Reshaping a Minibinder for a SpoVT-AbrB Domain Protein

A lone tyrosine, set on a strand among leucines and valines, marked the binding site of the target, a SpoVT-AbrB domain-containing protein from Actinomycetes. The minibinder placed against it had 94 residues in four helices. All structures and binding changes described here were predicted by computation, not measured.

Target sequence: MTERPTPLFSPPTPQPPPPLTTIDATPKLDDTELLLSTGIVDHSGRAPARKLLHALDWRPGQATTARLRGHAITIGLDPDSPHRIDTRHQVLIPAGLRDLTGIRIGDTVVLLGAPQRQLLIVYPIRALTALLAEPTDRITGLSGSGP

Starting binder: NSLSEEDKEAEELIKEIQKDARKEAEIIIKEMRKYKSKKDQKKFLAKHLRKSMKKGQTGGTRDALFALALMMTYQEKLGEKTLTEVLKEINAEQ

The two are predicted to dock like this:
Amino acid sequence: MTERPTPLFSPPTPQPPPPLTTIDATPKLDDTELLLSTGIVDHSGRAPARKLLHALDWRPGQATTARLRGHAITIGLDPDSPHRIDTRHQVLIPAGLRDLTGIRIGDTVVLLGAPQRQLLIVYPIRALTALLAEPTDRITGLSGSGP
Amino acid sequence: NSLSEEDKEAEELIKEIQKDARKEAEIIIKEMRKYKSKKDQKKFLAKHLRKSMKKGQTGGTRDALFALALMMTYQEKLGEKTLTEVLKEINAEQ
Repeated sequence: MTERPTPLFSPPTPQPPPPLTTIDATPKLDDTELLLSTGIVDHSGRAPARKLLHALDWRPGQATTARLRGHAITIGLDPDSPHRIDTRHQVLIPAGLRDLTGIRIGDTVVLLGAPQRQLLIVYPIRALTALLAEPTDRITGLSGSGP
Repeated sequence: NSLSEEDKEAEELIKEIQKDARKEAEIIIKEMRKYKSKKDQKKFLAKHLRKSMKKGQTGGTRDALFALALMMTYQEKLGEKTLTEVLKEINAEQ
């Protein structure tokens, strides 16, 4: 094993980029680890998100808050929120935001989980066409400038 | 700065995914139209979209973006009502 660490007082020299070993078709976008699901909004305004919540490591009982962002709704953890992930691993889409985005009870919504950003993003079906016209950072959640 | 180059690469990838999704959607729509009834057309489309959605649920970002782009293309080519009915069919099959 010749890959032992360098001596403790070696200068912290940045490694030069390896010349060839990463010549693959894998783009840097794959590092964002986006996951997709869909769900039906139930009578309480909740959407099932079990697999996405698992990937986000969000558990029943944790508090969530939602914000309108463009034509979509972003959901994040917020201990001060009164809204909790339920034991069926469902997240609330607040009625005011459903009204603003045109989501009705019984509608199917598209869900994107972004574990590195700790965000769950809810798209109404009608917003999908507009999504492709928007800057890439809204699709992936990569930009921190979203506030 | 290296972030602007990474942003360009991500945009090109997303455009290639959209292009691939459009090509697949055109093939699937063409095959869908061979069915005589709208009910069977919807079931055929739901079967194929469900496979892409499952890959997007468990795969990496590329699979998720492909499934999303496919849904967006179906909405564009077939309309919001048709896509909604197909997604309801997928959910009902569980």

Every swap was made in the binder, and each variant was compared with the working design, the best so far.

The first swap was leucine 87 to glutamate, in helix 4, where the leucine lay against the target's Thr108 and Ile125. The predicted call: far worse. No reliable bound arrangement emerged, probably because a charged carboxylate is costly to bury against a largely nonpolar surface.

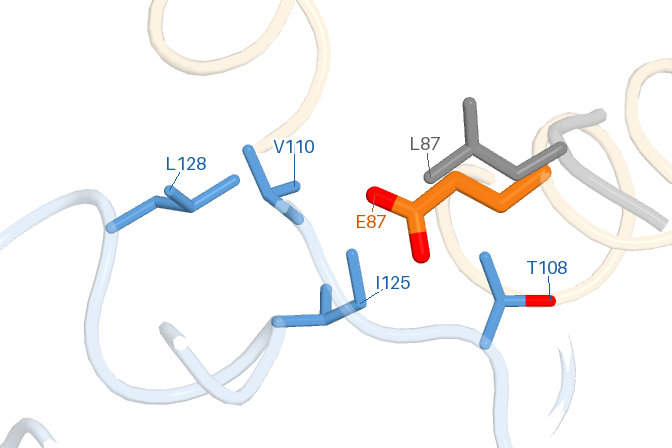
Leucine 87 to glutamate, laid onto the earlier pose near target Thr108 and Ile125, with the old side chain gray, the new one orange and target residues blue. In every panel, a dashed line is a polar contact in that particular model; the text counts only contacts that most of the models share.

Glutamine 75 to alanine removed a helix 3 side chain that hydrogen-bonded to target Thr129 and the backbone of Ile125. Set against the starting binder, its predicted binding was far superior, and it became the working design. Alanine only grazed target Leu128 and Thr129, while helix 1 gained contacts with target Lys28, Leu29 and Asp30. Shedding a long polar group may have let the binder settle more comfortably.

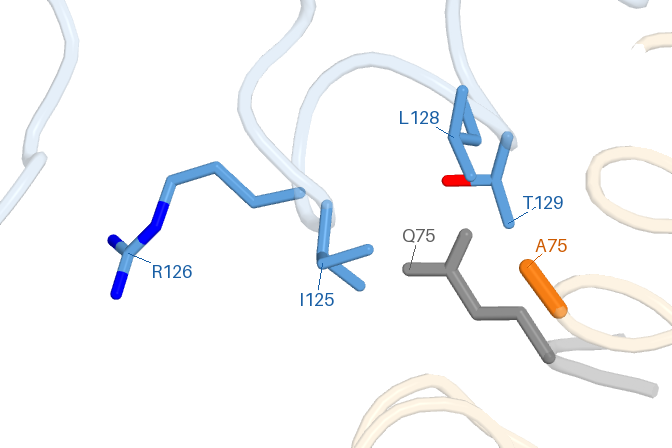
Glutamine 75 to alanine beside target Ile125, Leu128 and Thr129.

The next variant combined isoleucine 14 to valine, lysine 15 to isoleucine, glutamine 57 to arginine and leucine 68 to phenylalanine. Ile14 had touched target Leu29, Thr136 and Thr140, and Leu68 target Leu36 and Tyr123; Gln57 made glancing contacts and Lys15 no lasting ones. Together the swaps brought a decline in predicted binding. Phenylalanine reached further into the hydrophobic surface, but valine gave up packing, and salt bridges to target Lys28 and Asp30 disappeared. No single swap could be blamed.

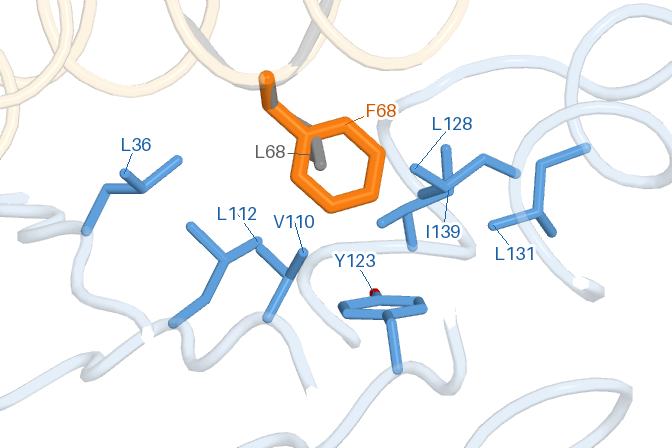
Leucine 68 to phenylalanine among target Leu36, Val110, Leu112, Tyr123, Leu128 and Leu131.

Lysine 8 to leucine altered a helix 1 residue with no lasting target contact. The predicted call: no real difference. Leucine also stayed clear of the target, which probably left its greasy side chain little to contribute.

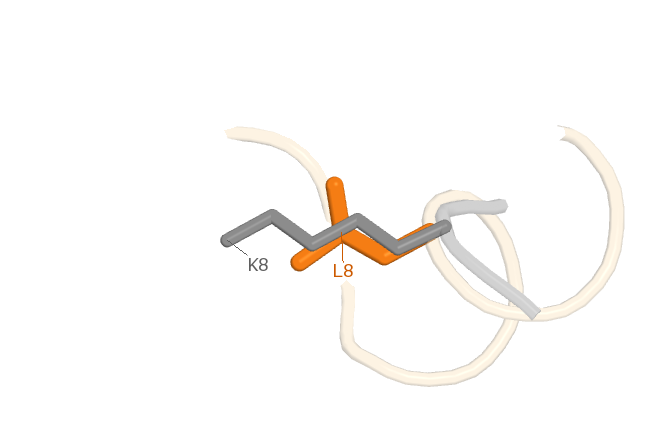
Lysine 8 to leucine, with no target residue close enough to draw.

Phenylalanine 66 to tyrosine added a hydroxyl to a helix 3 residue then out of contact with the target. Against the working design, its computed binding was inferior. Tyrosine made no contact either, though binder Leu13 and Arg62 lost their hold on target Asp30. The local contacts did not explain why.

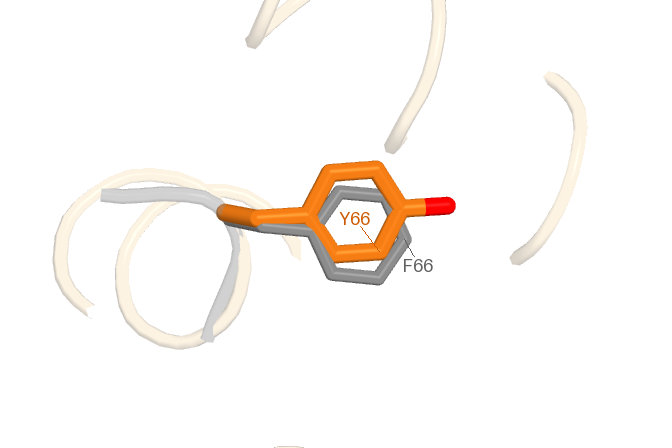
Phenylalanine 66 to tyrosine, with no target residue nearby.

Alanine 64 to tyrosine enlarged a helix 3 residue nestled against target Leu34 and Leu35. The result was a steep decline in predicted binding. The complex could no longer be modelled with confidence, suggesting that this close fit had no room for an aromatic ring.

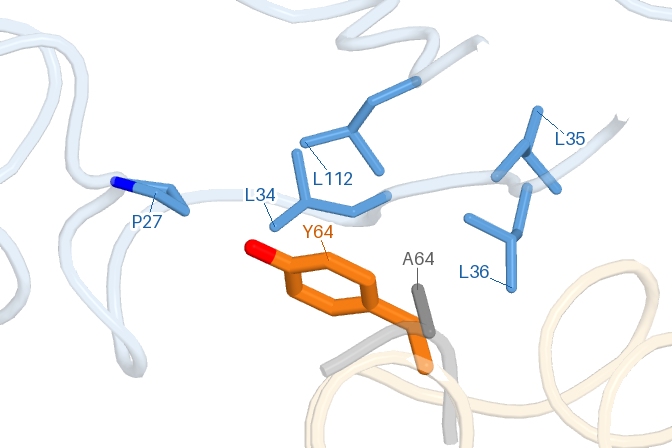
Alanine 64 to tyrosine beside target Leu34, Leu35 and Leu36.

Glutamine 18 to alanine came with glycine 60 to asparagine. The glutamine, in helix 1, had brushed target Leu132 and Ile139, and the loop glycine target Leu34. The predicted call: better, and both were carried forward. Alanine lost contact and asparagine still only brushed Leu34, but neighboring binder Gly59 gained a backbone hydrogen bond to that residue. A loop adjustment may have helped, although other contacts were lost and neither swap was tested alone.

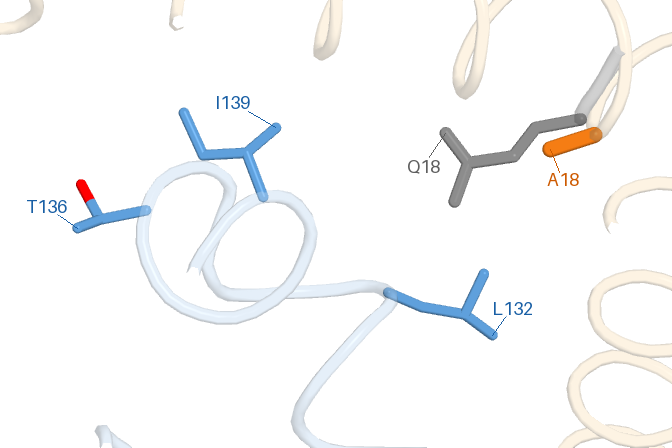
Glutamine 18 to alanine near target Leu132, Thr136 and Ile139.

Glutamate 26 to alanine removed a helix 1 charge that had no regular partner on the target. Predicted binding was essentially indistinguishable from the working design's. Alanine likewise made no contact, and the swap was set aside.

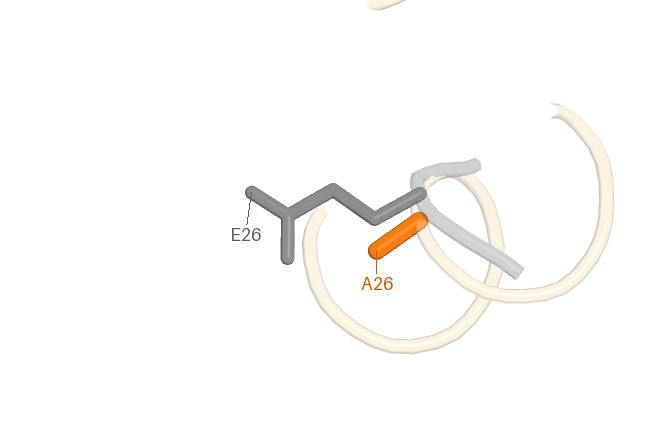
Glutamate 26 to alanine, with no target residue in range.

A variant of helix 1 joined alanine 10 to glutamate, alanine 18 to aspartate, glutamate 24 to phenylalanine and, again, glutamate 26 to alanine. Of the old residues, only Ala10 had steadily touched the target, at Leu29. Predicted binding improved, and this became the working design.

The binder shifted position. Its Glu10 formed salt bridges with target Arg67 and Arg69 and a hydrogen bond with Thr74, while binder Asp7 and Glu11 also paired with Arg69. Binder Asp18 hydrogen-bonded to target Tyr123, and binder Phe24 rested on target Ala25 and Pro27; position 26 remained free. Acids meeting arginines offered a plausible explanation, but the gain belonged to the whole set.

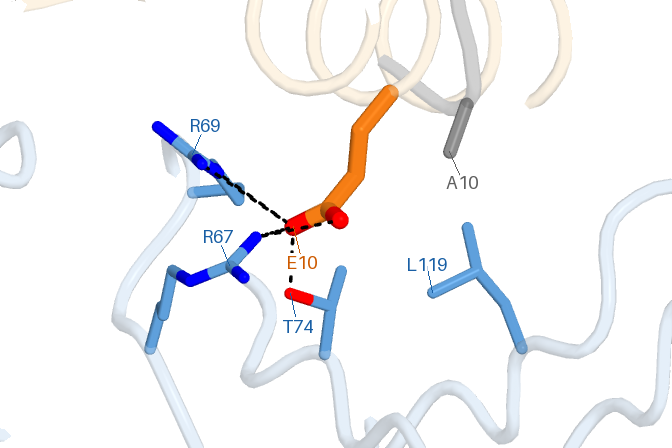
Alanine 10 to glutamate by target Arg67, Arg69, Thr74 and Leu119, with the old binder laid onto the new pose.

Aspartate 20 to asparagine was paired with leucine 78 to phenylalanine. The aspartate had touched target Pro27 and hydrogen-bonded to the backbone of Lys28 and Leu29, whereas the leucine had no steady contact. The predicted call: about the same. Asparagine merely skimmed Leu29 and phenylalanine stayed off the target, so those hydrogen bonds appeared dispensable.

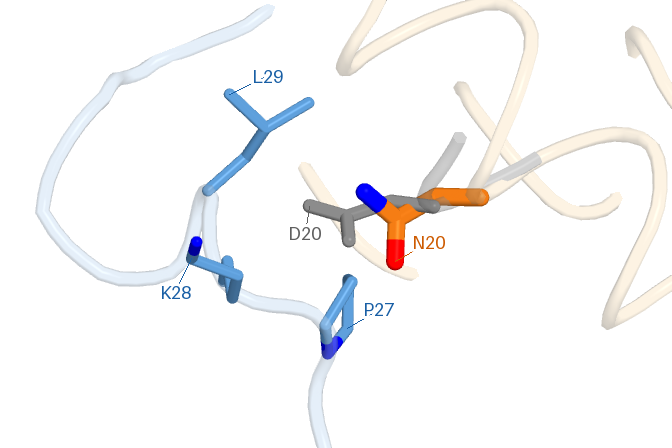
Aspartate 20 to asparagine beside target Pro27, Lys28 and Leu29.

Aspartate 20 to tyrosine revisited that position, alongside methionine 71 to glutamine in helix 3, where methionine touched target Leu36 and Val110. Modelled binding was comparable to the working design's. Tyrosine lay on target Thr26 and Pro27, and glutamine retained Val110. Both positions seemed tolerant, though opposing effects could have cancelled.

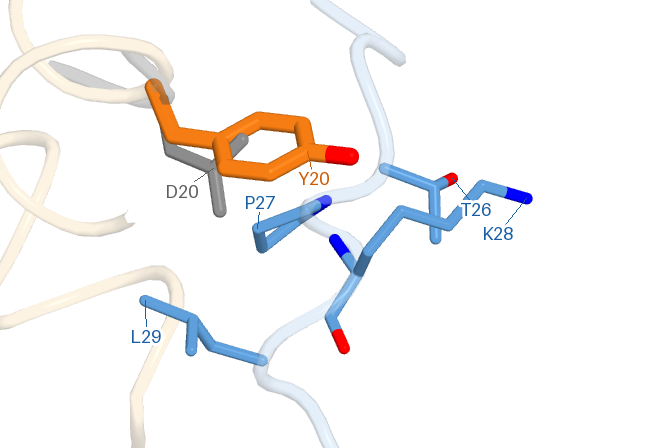
Aspartate 20 to tyrosine beside target Thr26, Pro27, Lys28 and Leu29.

Next came isoleucine 14 to methionine, arginine 50 to phenylalanine, methionine 72 to phenylalanine and lysine 88 to arginine. Ile14 now touched target Thr74 and Ile121, Met72 target Leu128, Leu131 and Leu132, and Lys88 target Ile40; Arg50 was free. Predicted binding declined. Met14 reached target Arg69, Ile121 and Tyr123, Phe72 kept the same leucines, Arg88 bonded to the backbone of target Gly106, and Phe50 touched nothing steadily. Binder Ile17 and Asp18 lost target Tyr123, perhaps displaced by the longer methionine, although the cause was not isolated.

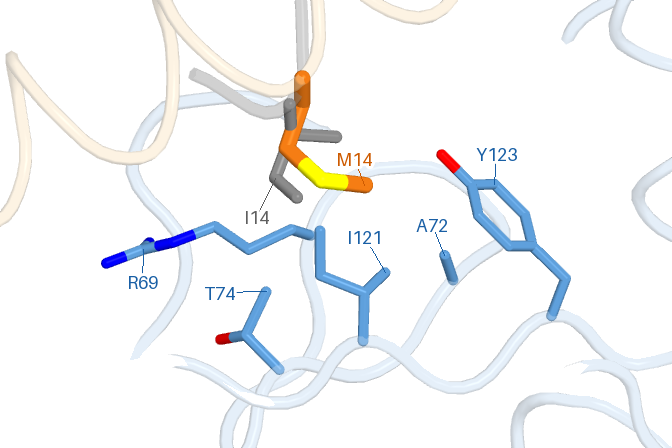
Isoleucine 14 to methionine among target Arg69, Thr74, Ile121 and Tyr123.

Another variant carried glutamine 57 to glutamate, phenylalanine 66 to threonine, alanine 67 to valine and asparagine 91 to aspartate. The old residues had, respectively, hydrogen-bonded to target Lys51, touched Leu20, touched Leu36 and grazed Thr38. The predicted call: no appreciable difference. Glutamate made a salt bridge with Lys51, threonine and valine kept their partners, and aspartate lost contact. Packing lost elsewhere may have offset any benefit from the charge pair.

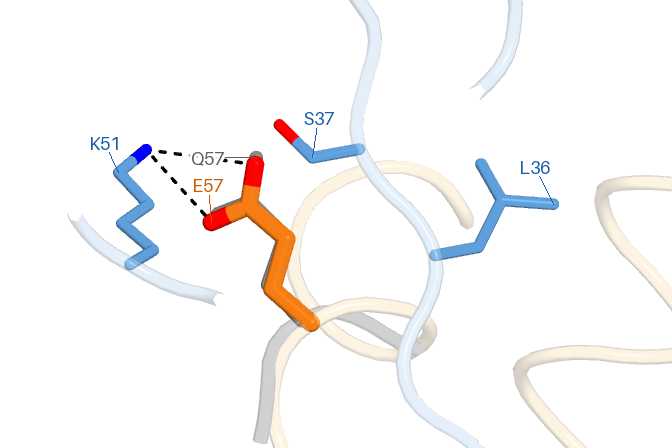
Glutamine 57 to glutamate near target Leu36, Ser37 and Lys51.

Glutamate 9 to aspartate and glutamate 10 to glutamine were combined with methionine 71 to histidine and leucine 83 to phenylalanine. Glu9 had made a backbone hydrogen bond with target Arg117, Glu10 had engaged the target's arginine pair, Met71 target Leu36 and Val110, and Leu83 target Ile125. Predicted binding was inferior to the working design's. The pose shifted, leaving Asp9 near target Lys28, Gln10 on Leu29 and Ile139, His71 on Val110 and Phe83 on Leu128. Binder Asp7 and Glu11 also lost target Arg69. Neutralizing position 10 plausibly released the whole acidic cluster, though the other swaps may have contributed.

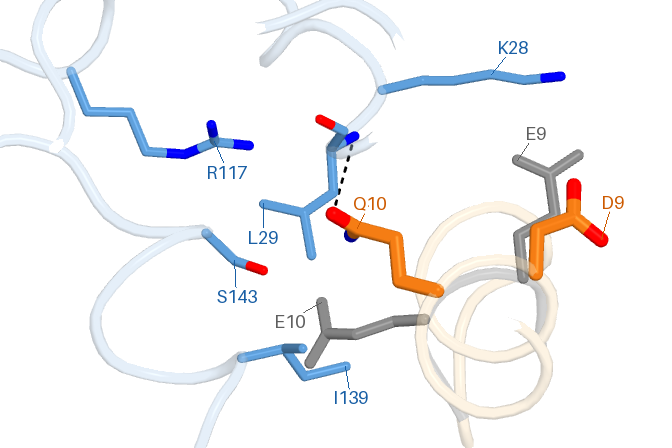
Glutamate 10 to glutamine and glutamate 9 to aspartate near target Lys28, Leu29, Arg117 and Ile139, with the old binder laid onto the new pose.

Histidine 48 to glutamate changed a helix 2 residue that leaned on target Leu20. It produced no clear shift in predicted binding. Glutamate touched target Phe9 instead, suggesting that this proline-rich stretch of the target offered interchangeable contacts.

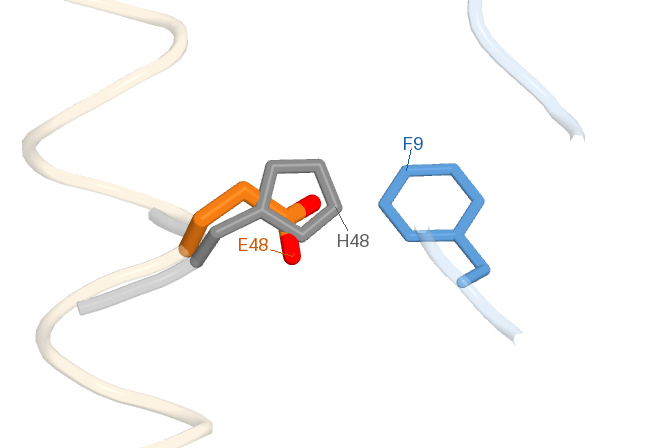
Histidine 48 to glutamate beside target Phe9, with the old binder laid onto the new pose.

The best design overall thus carried Glu10, Asp18, Phe24, Ala26, Asn60 and Ala75. It had a confidently modelled interface and was predicted to bind far better than the starting binder.

Final binder: NSLSEEDKEEEELIKEIDKDARKFAAIIIKEMRKYKSKKDQKKFLAKHLRKSMKKGQTGNTRDALFALALMMTYAEKLGEKTLTEVLKEINAEQ

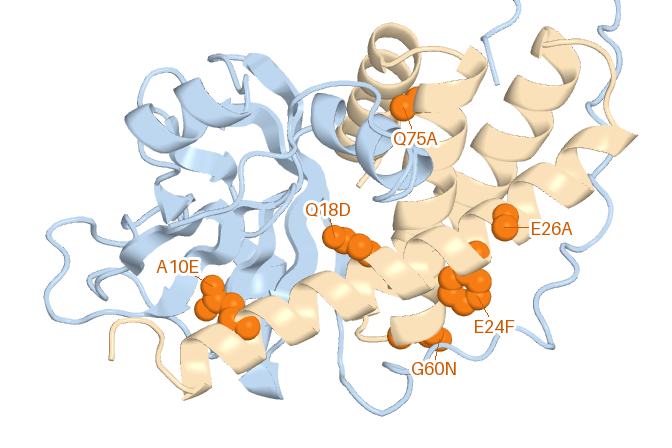
The final complex, with the target pale blue, the binder pale orange and side chains that differ from the start shown as orange spheres.

For this target, the predictions favored a hydrophobic center with an acidic flank. Binder Ile17, Leu65, Leu68, Met72 and Leu87 supplied nonpolar packing across target Leu34, Tyr123, Thr108 and the helix bearing Leu128, Leu131 and Leu132. Acids at binder positions 7, 10 and 11 met target Arg67 and Arg69, with Ile14 packed nearby and Asp18 bonded to Tyr123, though these were supported only by combined swaps. Single swaps gave the clearest guidance, favoring alanine at binder positions 64 and 75 and disfavoring a large ring at 64, a negative charge at 87 and, for unclear reasons, tyrosine at 66.